The target is an EthD family reductase from Chloroflexota, or possibly one domain of it.

Target sequence: MTKFVVMFHHPQDTFIFENAYTDFLALVERMPDIERRQVVHLTGSPSGQAPFFRVMELYFKDHATMEKALLTPEGQEAGNELRRFGENGITMWYGDVYEDAGGSN

The site is mostly helical, with contributions from strands and loops, and the binder is a 117-residue nanobody.

Starting sequence: EVQLVESGGGLVQTGGSLRLSCTASGSLSRFYALGWYRQVPGTQYELVAGIDFKDDTEYEDSVKGRFTISRDNAKNTLYLQMNSLKPEDTGMYYCAGKTWLRPSGSWGQGTQVTVSS

The predicted pose of the binder on its target:
């Protein structure tokens, strides 16, 4: 399983941010082959303020499925919408997900 | 990774024209957005002209009506036709393409445009 992560930095204007985010989310919802979608509203960190405002996580079967989905017309439209957040408004990464059972089973 | 290489810069008189080219090492269709950016000394990079995956174009106000962005997907080449050049258009011009995997863009090395009075 592979995930693509979009981390949104703290916006200067939350009203403008929420409008852009709503439009972006609507486009992401049209993308094919997303196994699971998570949104994290950060509430803090051990050092004080959370380092990001919001995180969206998109899960795909594998890396090839992720790349194919991103290149579809739907994926290209969602990607183009990211420009509304500015060059310093987001940080993105992807990686392979390895999952075990919780804790001291 | 797709590499971008600019060409066509040079010295030109006020009122003259230049055509910039940006040749990609792979398909331009991988980019959801392509654009020409410029930097004058002591300033930030600014978008001069952009074209998205649907061929919708956008222009900086100061170049509207004078500059035209276009692309030839068969040649993997992006163009900027610059007409009615002014000294304020002087700067280093960069081609950049954006993807999900490179949202800050894949950038060329730049080509210098100098417009003399």
């Amino acid at each position: 399983m592979t995930k693509f992560v979009v981390m949104f930095h703290h916006p200067q204007d939350t009203f403008i941010f929420e409008n852009a985010y709503t439009d972006f989310l609507a486009l992401v919802e049209r993308m094919p082959d997303i196994e699971r979608r998570q949104v994290v509203h950060l509430t803090g960190s051990p050092s004080g303020q959370a380092p990001f405002f919001r995180v969206m996580e998109l899960y795909f079967k594998d890396h090839a499925t992720m790349e194919k989905a991103l290149l579809t017309p739907e994926g290209q439209e969602a990607g183009n919408e990211l420009r509304r957040f500015g060059e310093n408004g987001i940080t993105m990464w992807y990686g392979d997900v390895y999952e075990d059972a919780g804790g001291s089973n | 990774e797709v590499q971008l290489v600019e060409s066509g810069g040079g010295l030109v008189q006020t009122g003259g024209s230049l055509r910039l080219s940006c040749t990609a090492s792979g398909s331009l269709s991988r980019f959801y957005a392509l654009g020409w950016y410029r930097q004058v000394p002591g300033t930030q990079y600014e978008l001069v002209a952009g074209i998205d995956f649907k061929d919708d174009t956008e222009y900086e106000d100061s170049v509207k009506g004078r500059f035209t962005i276009s692309r030839d997907n068969a040649k993997n080449t992006l163009y900027l036709q610059m007409n009615s050049l002014k000294p304020e258009d002087t700067g280093m011009y960069y081609c950049a393409g954006k993807t999900w995997l490179r949202p800050s863009g894949s950038w060329g090395q730049g080509t210098q445009v100098t417009v003399s009075s």

Numbering runs sequentially along each chain, not by an antibody scheme. On the target, a helical stretch presents Q76, E77, N80 and R83 to the binder's CDR1 and CDR2, while F4, F24, L70, L82, M92 and Y94 offer hydrophobic surface to CDR3.

All structures and outcomes here are computed, with a model's score standing in for experiment. Each variant mutates the incumbent, the best binder so far, and is compared with it.

## Variant 1

Q: Binder F53 lies against target Q76, E77 and N80. Binder W100 nestles among target F4, F24, L70, A78, G79, L82 and M92 and hydrogen-bonds to the G75 backbone. What does F53→T + W100→I do?

A: The variant is far inferior by the score, and the model cannot place it reliably. Two aromatics give way to small, branched side chains, probably removing much buried surface, though the blame cannot be divided. The starting design stays.

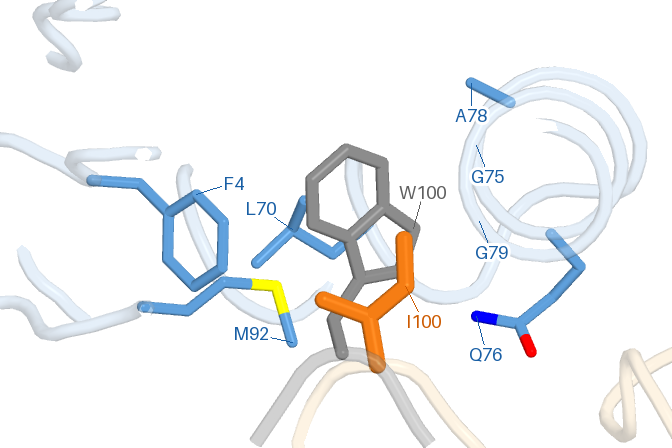
W100→I near target F4, L70, G79 and M92, with the old side chain gray, the new one orange and target residues blue. Each close-up shows one of several predicted models, with close polar atoms joined by dashes; the text counts only contacts that most of the models share.

## Variant 2

Q: Binder Y32 rests on target Q76, G79, N80 and R83, while binder F31 grazes target Q76 and binder S104 grazes target E87. How does F31→K + Y32→F + S104→K fare?

A: It is predicted to bind much more weakly, with no dependable pose, and is dropped. Either the lost hydroxyl or the two added positive charges could be responsible.

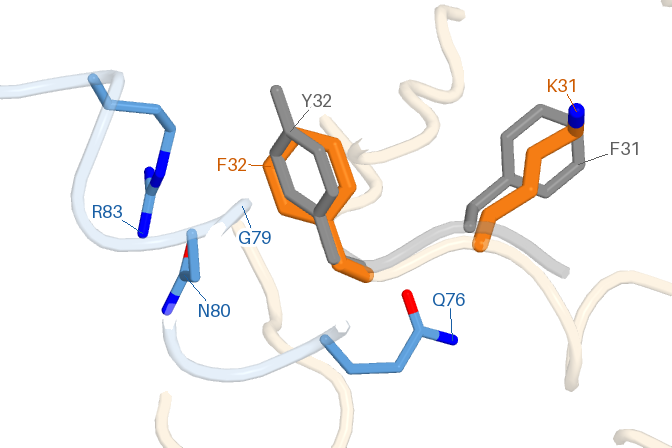
Y32→F + F31→K, laid onto the earlier design's pose, with target Q76, G79, N80 and R83.

## Variant 3

Q: Binder S29 makes a backbone hydrogen bond to target Q76. What follows from S29→R?

A: The score is essentially unchanged, so the incumbent stands. R29 makes the same bond and adds nothing. A backbone contact presumably depends little on the side chain.

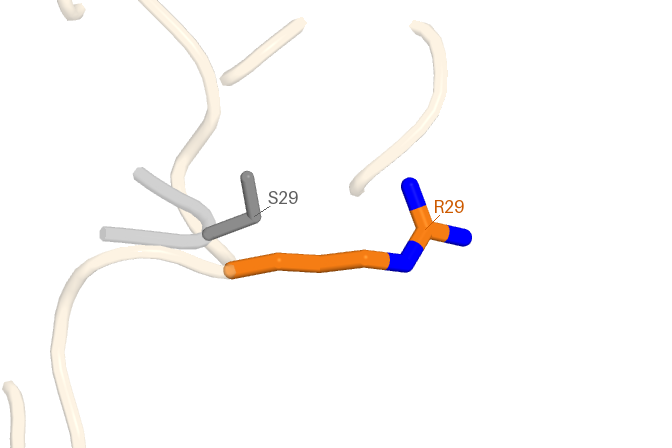
S29→R, with no target residue close enough to be drawn.

## Variant 4

Q: Binder F53 covers target Q76, E77 and N80, and its neighbor K54 just reaches target E77. What is the effect of F53→T + K54→N?

A: The predicted effect is strongly negative, and no trustworthy pose emerges. F53→T has now appeared in two discarded variants, hinting that the ring matters, but removing a positive charge near target E77 may also cost something.

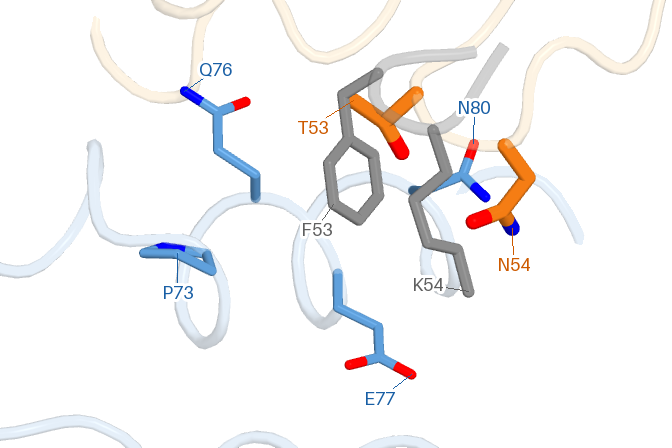
F53→T + K54→N beside target P73, Q76, E77 and N80.

## Variant 5

Q: Binder Y32 spans target Q76, G79, N80 and R83. How does Y32→H compare?

A: This single mutation is far inferior by the score and leaves the placement uncertain, so Y32 stays. Histidine is aromatic but smaller and more polar, and it likely covers the helix around target G79 less well.

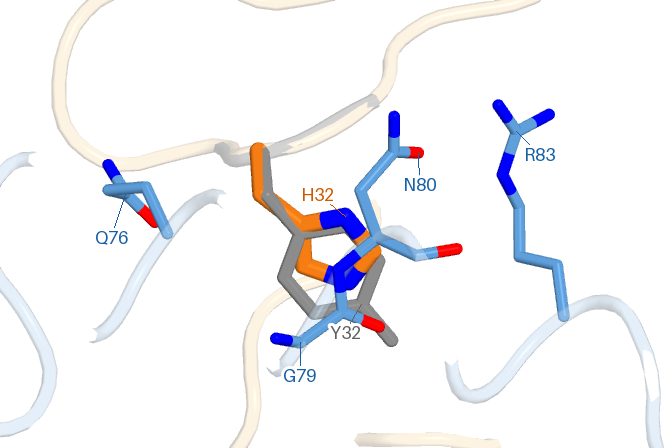
Y32→H, laid onto the earlier design's pose, with target Q76, G79, N80 and R83.

## Variant 6

Q: Binder F31 brushes target Q76, and binder L101 sits against target E67 and Y94. What does F31→Y + L101→M do?

A: The variant is predicted to bind more tightly and becomes the incumbent. Y31 still only brushes Q76, whereas M101 keeps target Y94 and trades E67 for F4. Flexible, unbranched methionine may reach aromatic surface that leucine misses, although this pair alone cannot assign credit.

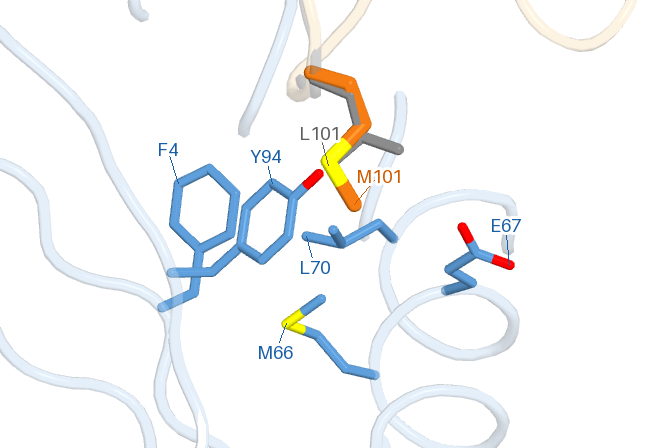
L101→M among target F4, M66, E67, L70 and Y94.

## Variant 7

Q: Binder M101 now contacts target F4 and Y94. What happens with M101→L, leaving binder Y31 in place?

A: Predicted binding is much weaker, and M101 is retained. Leucine returns to target E67 and Y94 and loses F4. This isolates position 101: methionine matters, probably because two aromatic partners suit a hydrophobic side chain better than an aromatic and a glutamate.

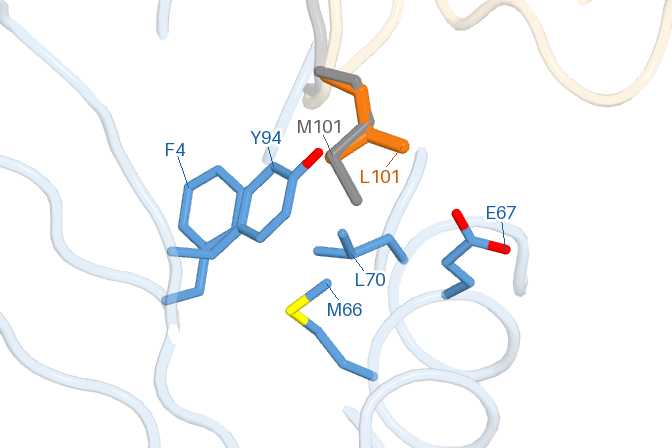
M101→L among target F4, M66, E67, L70 and Y94.

## Variant 8

Q: Binder A33 touches target R83 with only a methyl group to offer. How does A33→F fare?

A: It is superior by the score and is carried forward. F33 also contacts R83, while binder F53 loses its packing against target N80. A phenyl ring can cover more of an arginine and may stack with its guanidinium group, which plausibly outweighs that loss.

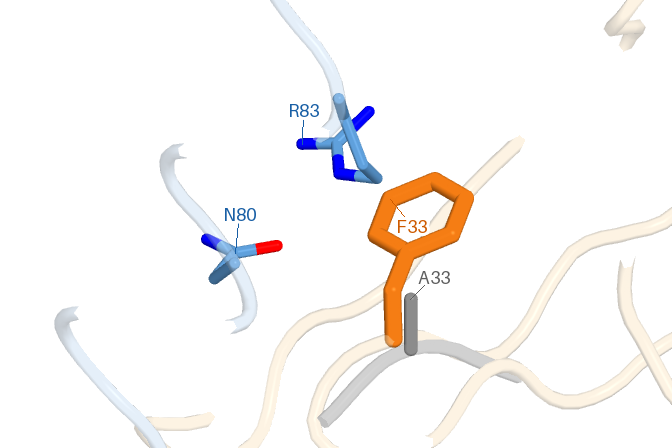
A33→F beside target N80 and R83.

## Variant 9

Q: In the incumbent, R30 has a backbone hydrogen bond to target Q76, F33 leans on target R83, and S104 skims target E87. What comes of R30→S + F33→M + S104→N?

A: The predicted effect is large and negative, with no reliable complex, so nothing is kept. Losing the ring against R83 is a plausible cause, but either accompanying mutation could contribute.

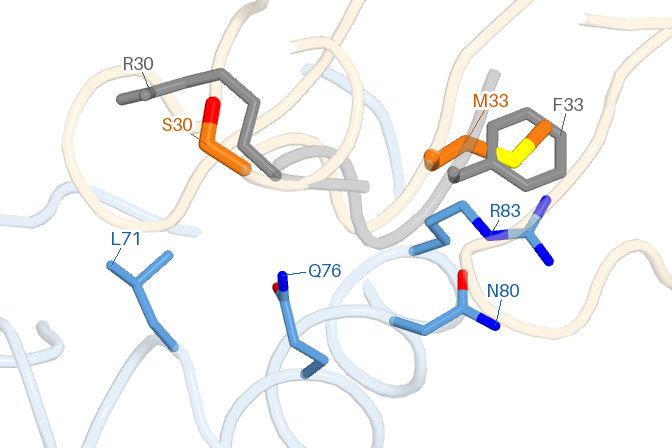
R30→S + F33→M with target L71, Q76, N80 and R83.

## Variant 10

Q: Binder R30 bonds to target Q76 through the backbone, and binder Y31 and S104 lightly touch target Q76 and E87, respectively. What does R30→Y + Y31→S + S104→G do?

A: The variant is much inferior by the score and is set aside. Y30 meets target L71 but loses the Q76 bond, S31 still grazes Q76, and G104 has no consistent partner. The new hydrophobic contact may be poor compensation for the bond, or the smaller residues may loosen their loops.

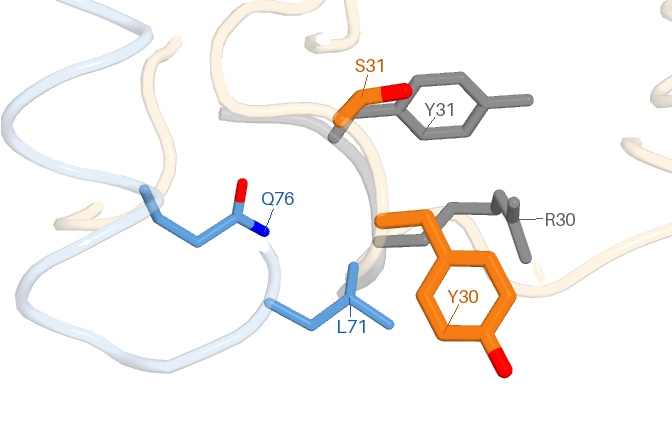
R30→Y + Y31→S near target L71 and Q76.

## Variant 11

Q: Binder W100 fills the hydrophobic pocket and bonds to the target G75 backbone, while binder S104 sits at the margin by target E87. What is the effect of W100→M + S104→R?

A: Binding is predicted to be far weaker, the model finds no convincing pose, and the incumbent holds. Methionine has neither the indole's breadth nor its NH donor. That is the likelier explanation, though R104 is not tested separately.

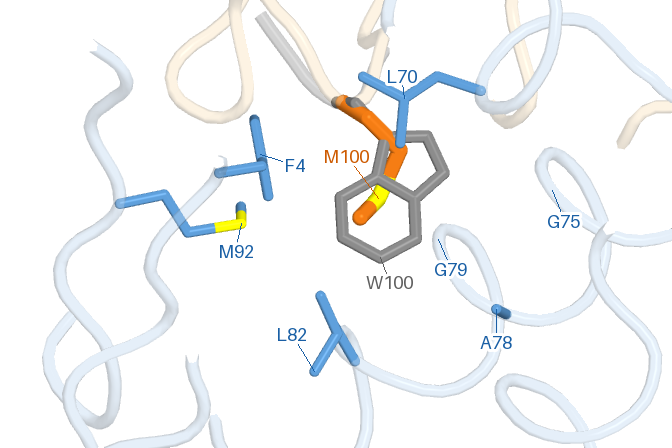
W100→M among target F4, L70, G75, A78, G79, L82 and M92.

## Variant 12

Q: Binder F33 rests on target R83, and binder M101 on target F4 and Y94. How does F33→N + M101→L compare?

A: It is far inferior by the score, cannot be positioned with confidence, and is discarded. M101→L was already costly alone, and small, polar asparagine probably adds to the damage by leaving R83 less covered.

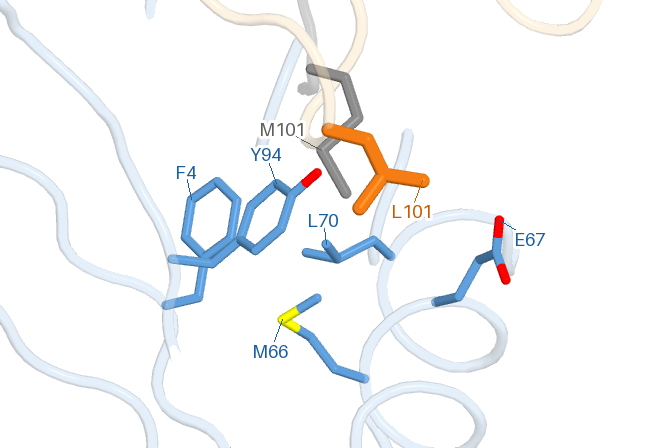
M101→L with target F4, M66, E67, L70 and Y94.

## Variant 13

Q: Binder S29 holds target Q76 by a backbone bond. Binder D52, initially hydrogen-bonded to target N80, now only grazes it, as binder S104 does target E87. What follows from S29→H + D52→Y + S104→K?

A: The predicted effect is strongly negative, leaving the incumbent in place. H29 keeps the bond, Y52 presses against N80, and K104 makes faint contact with target E87 and N88 without forming a salt bridge. These contacts do not explain the drop.

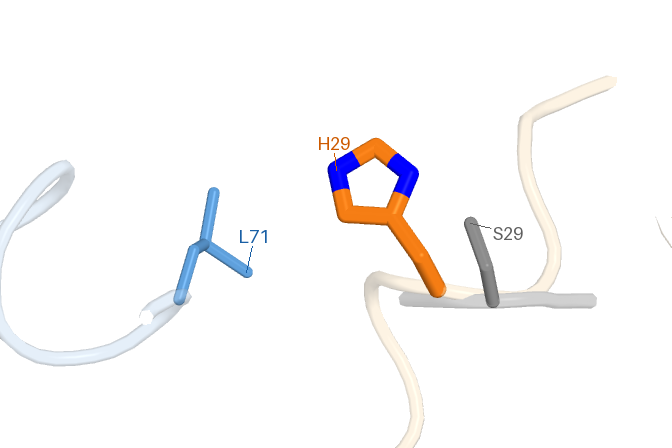
S29→H near target L71.

## Variant 14

Q: Binder K54 now forms a salt bridge with target E77, W100 occupies the pocket, and M101 contacts target F4 and Y94. What does K54→N + W100→L + M101→V do?

A: The variant is predicted to bind far more weakly and is not kept. N54 only skims target E77 and N80. L100 retains just target L70, G79 and M92, without the G75 bond, and V101 shifts to target E67, L70 and L71.

Elsewhere, binder S29 and R30 lose their backbone bonds to target Q76 while Y32 gains one, and binder D52 packs against target N80 and forms a salt bridge with R83. These gains apparently cannot offset an underfilled pocket and the other lost contacts.

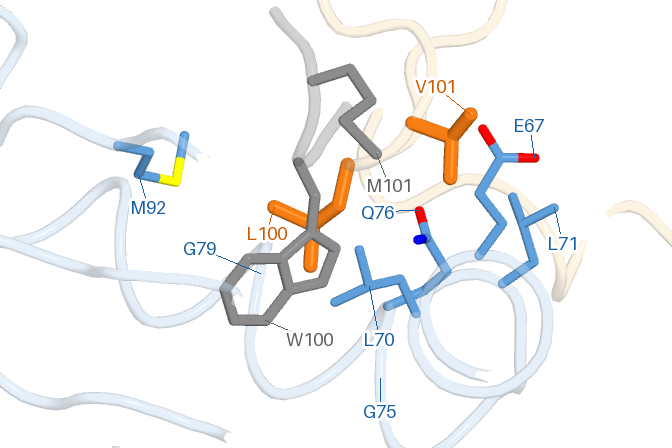
W100→L + M101→V with target E67, L70, L71, G75, G79 and M92.

## Variant 15

Q: Binder F33 lies against the positively charged target R83. What happens with F33→E?

A: By the score the variant is far inferior, and its pose is unreliable, so F33 stays. Opposite charge is not enough. Binder E58 already pairs with R83, so another acid may bring repulsion and a desolvation cost while giving up nonpolar contact.

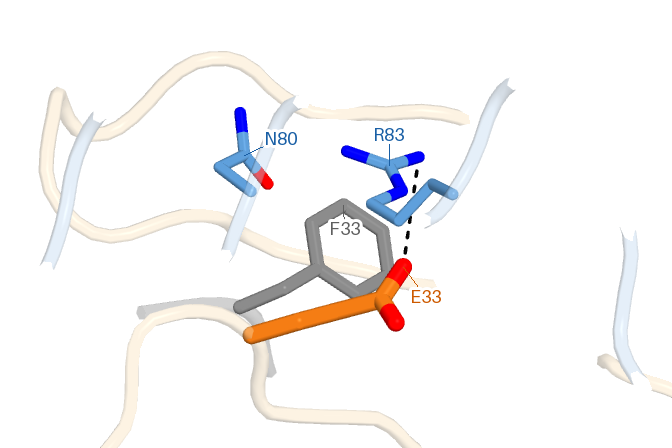
F33→E beside target N80 and R83.

## Variant 16

Q: Binder S29 has its backbone bond to target Q76, D52 grazes target N80, and F53 contacts target Q76 and E77. How does S29→R + D52→Q + F53→Y fare?

A: Tighter binding is predicted, and all three mutations enter the incumbent. R29 keeps the backbone bond, Q52 both packs against and hydrogen-bonds to N80, and Y53 lies on target P73 and Q76. Binder Y32 also gains a backbone bond to Q76.

Glutamine's longer reach may suit N80, and aromatic rings often pack well on proline. Since S29→R was neutral earlier, the CDR2 pair is the likelier source of the gain, but neither member is isolated.

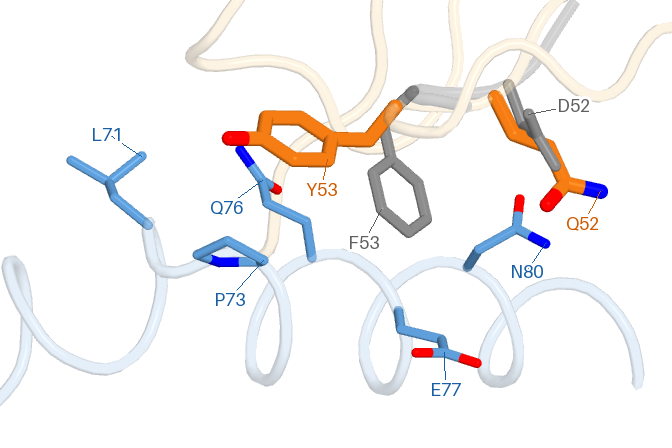
F53→Y + D52→Q with target P73, Q76, E77 and N80.

## Variant 17

Q: Binder Y53 covers target P73 and Q76, while binder Y31 and S104 are at the fringes of target Q76 and E87. What comes of Y31→R + Y53→V + S104→D?

A: The predicted effect is sharply negative, and the incumbent remains. R31 still grazes Q76, V53 keeps Q76 but loses P73, and D104 has no stable contact. Binder R30 picks up target L71, while binder Y32 loses its backbone bond to Q76. Valine is probably too short to replace the ring, and aspartate may be repelled by E87.

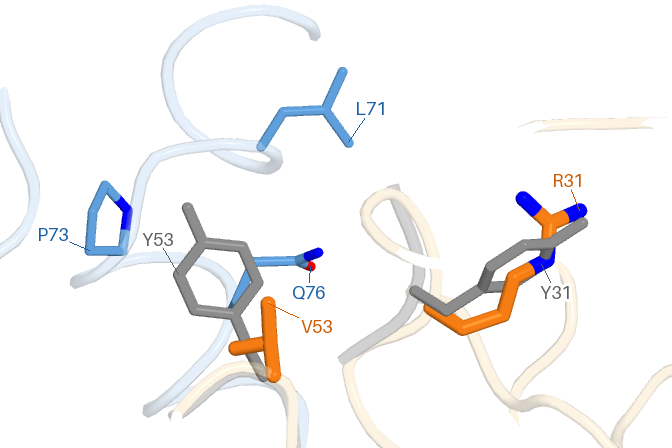
Y53→V + Y31→R near target L71, P73 and Q76.

## Variant 18

Q: Binder F33 contacts target R83, and binder W100 sits in the pocket, bonded to the target G75 backbone. What is the effect of F33→Y + W100→L?

A: This variant is much inferior by the score, has no credible pose, and is dropped. Leucine filled the pocket poorly in variant 14 and is a natural suspect, but the added hydroxyl at 33 may hurt too.

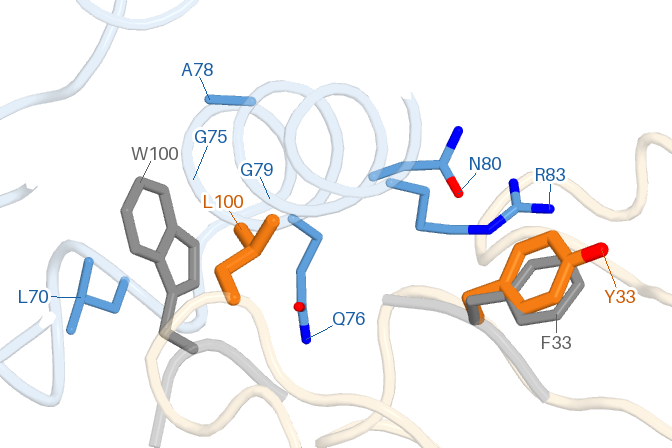
W100→L + F33→Y, laid onto the earlier design's pose, with target L70, G75, G79, N80 and R83.

## Variant 19

Q: Binder F33 leans on target R83, and binder S104 hardly reaches target E87. What does F33→Y + S104→Y do?

A: Predicted binding is far weaker, so neither mutation is kept. Y33 maintains the R83 contact, and Y104 packs against E87 and hydrogen-bonds to the backbone of target E87 and I90. Binder Y32, however, loses its backbone bond to target Q76. The bulkier residues may shift the binder, but the contacts do not clearly account for so large a drop.

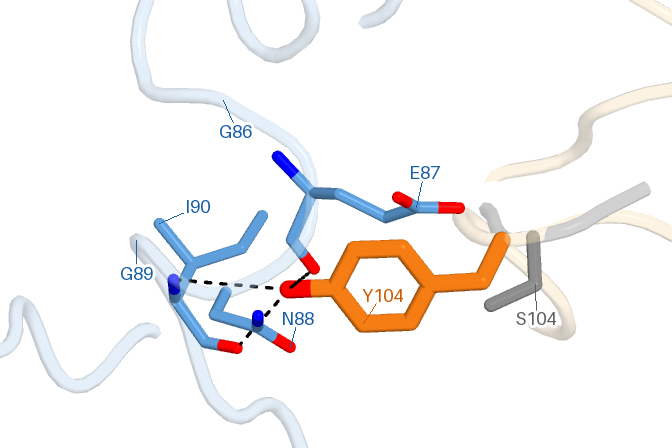
S104→Y beside target G86, E87, N88, G89 and I90.

## What this target wants

The best design is variant 16, carrying S29→R + F31→Y + A33→F + D52→Q + F53→Y + L101→M. It is far superior to the start by the score, and its interface is modelled with confidence.

Final sequence: EVQLVESGGGLVQTGGSLRLSCTASGSLRRYYFLGWYRQVPGTQYELVAGIQYKDDTEYEDSVKGRFTISRDNAKNTLYLQMNSLKPEDTGMYYCAGKTWMRPSGSWGQGTQVTVSS

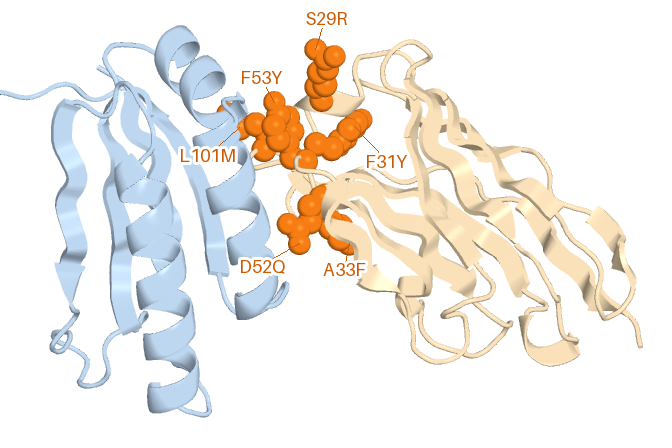
The whole final complex, with the target pale blue, the binder pale orange and side chains that differ from the start as orange spheres.

In CDR3, the predictions favor W100 to fill the target's hydrophobic pocket and bond to the G75 backbone. Every variant replacing it fares much worse, though each carries other mutations too. Beside it they favor flexible M101 against target F4 and Y94, with binder P103 resting on target M92.

Along the target helix, they favor aromatic rings: binder Y32 across Q76, G79, N80 and R83, F33 on R83, and Y53 on P73 and Q76. Single mutations support the first two choices. Polar contacts complete the best design, with binder Q52 bonded to target N80, binder K54 and E58 paired with target E77 and R83, and backbone bonds linking binder positions 29, 30 and 32 to target Q76. Position 29 accepts serine or arginine.

The predictions argue against smaller side chains at binder positions 32, 53 and 100, leucine at 101 and glutamate at 33. No variant that changes S104 improves, although it is never changed alone, and extra contacts at that edge give no assurance of tighter predicted binding.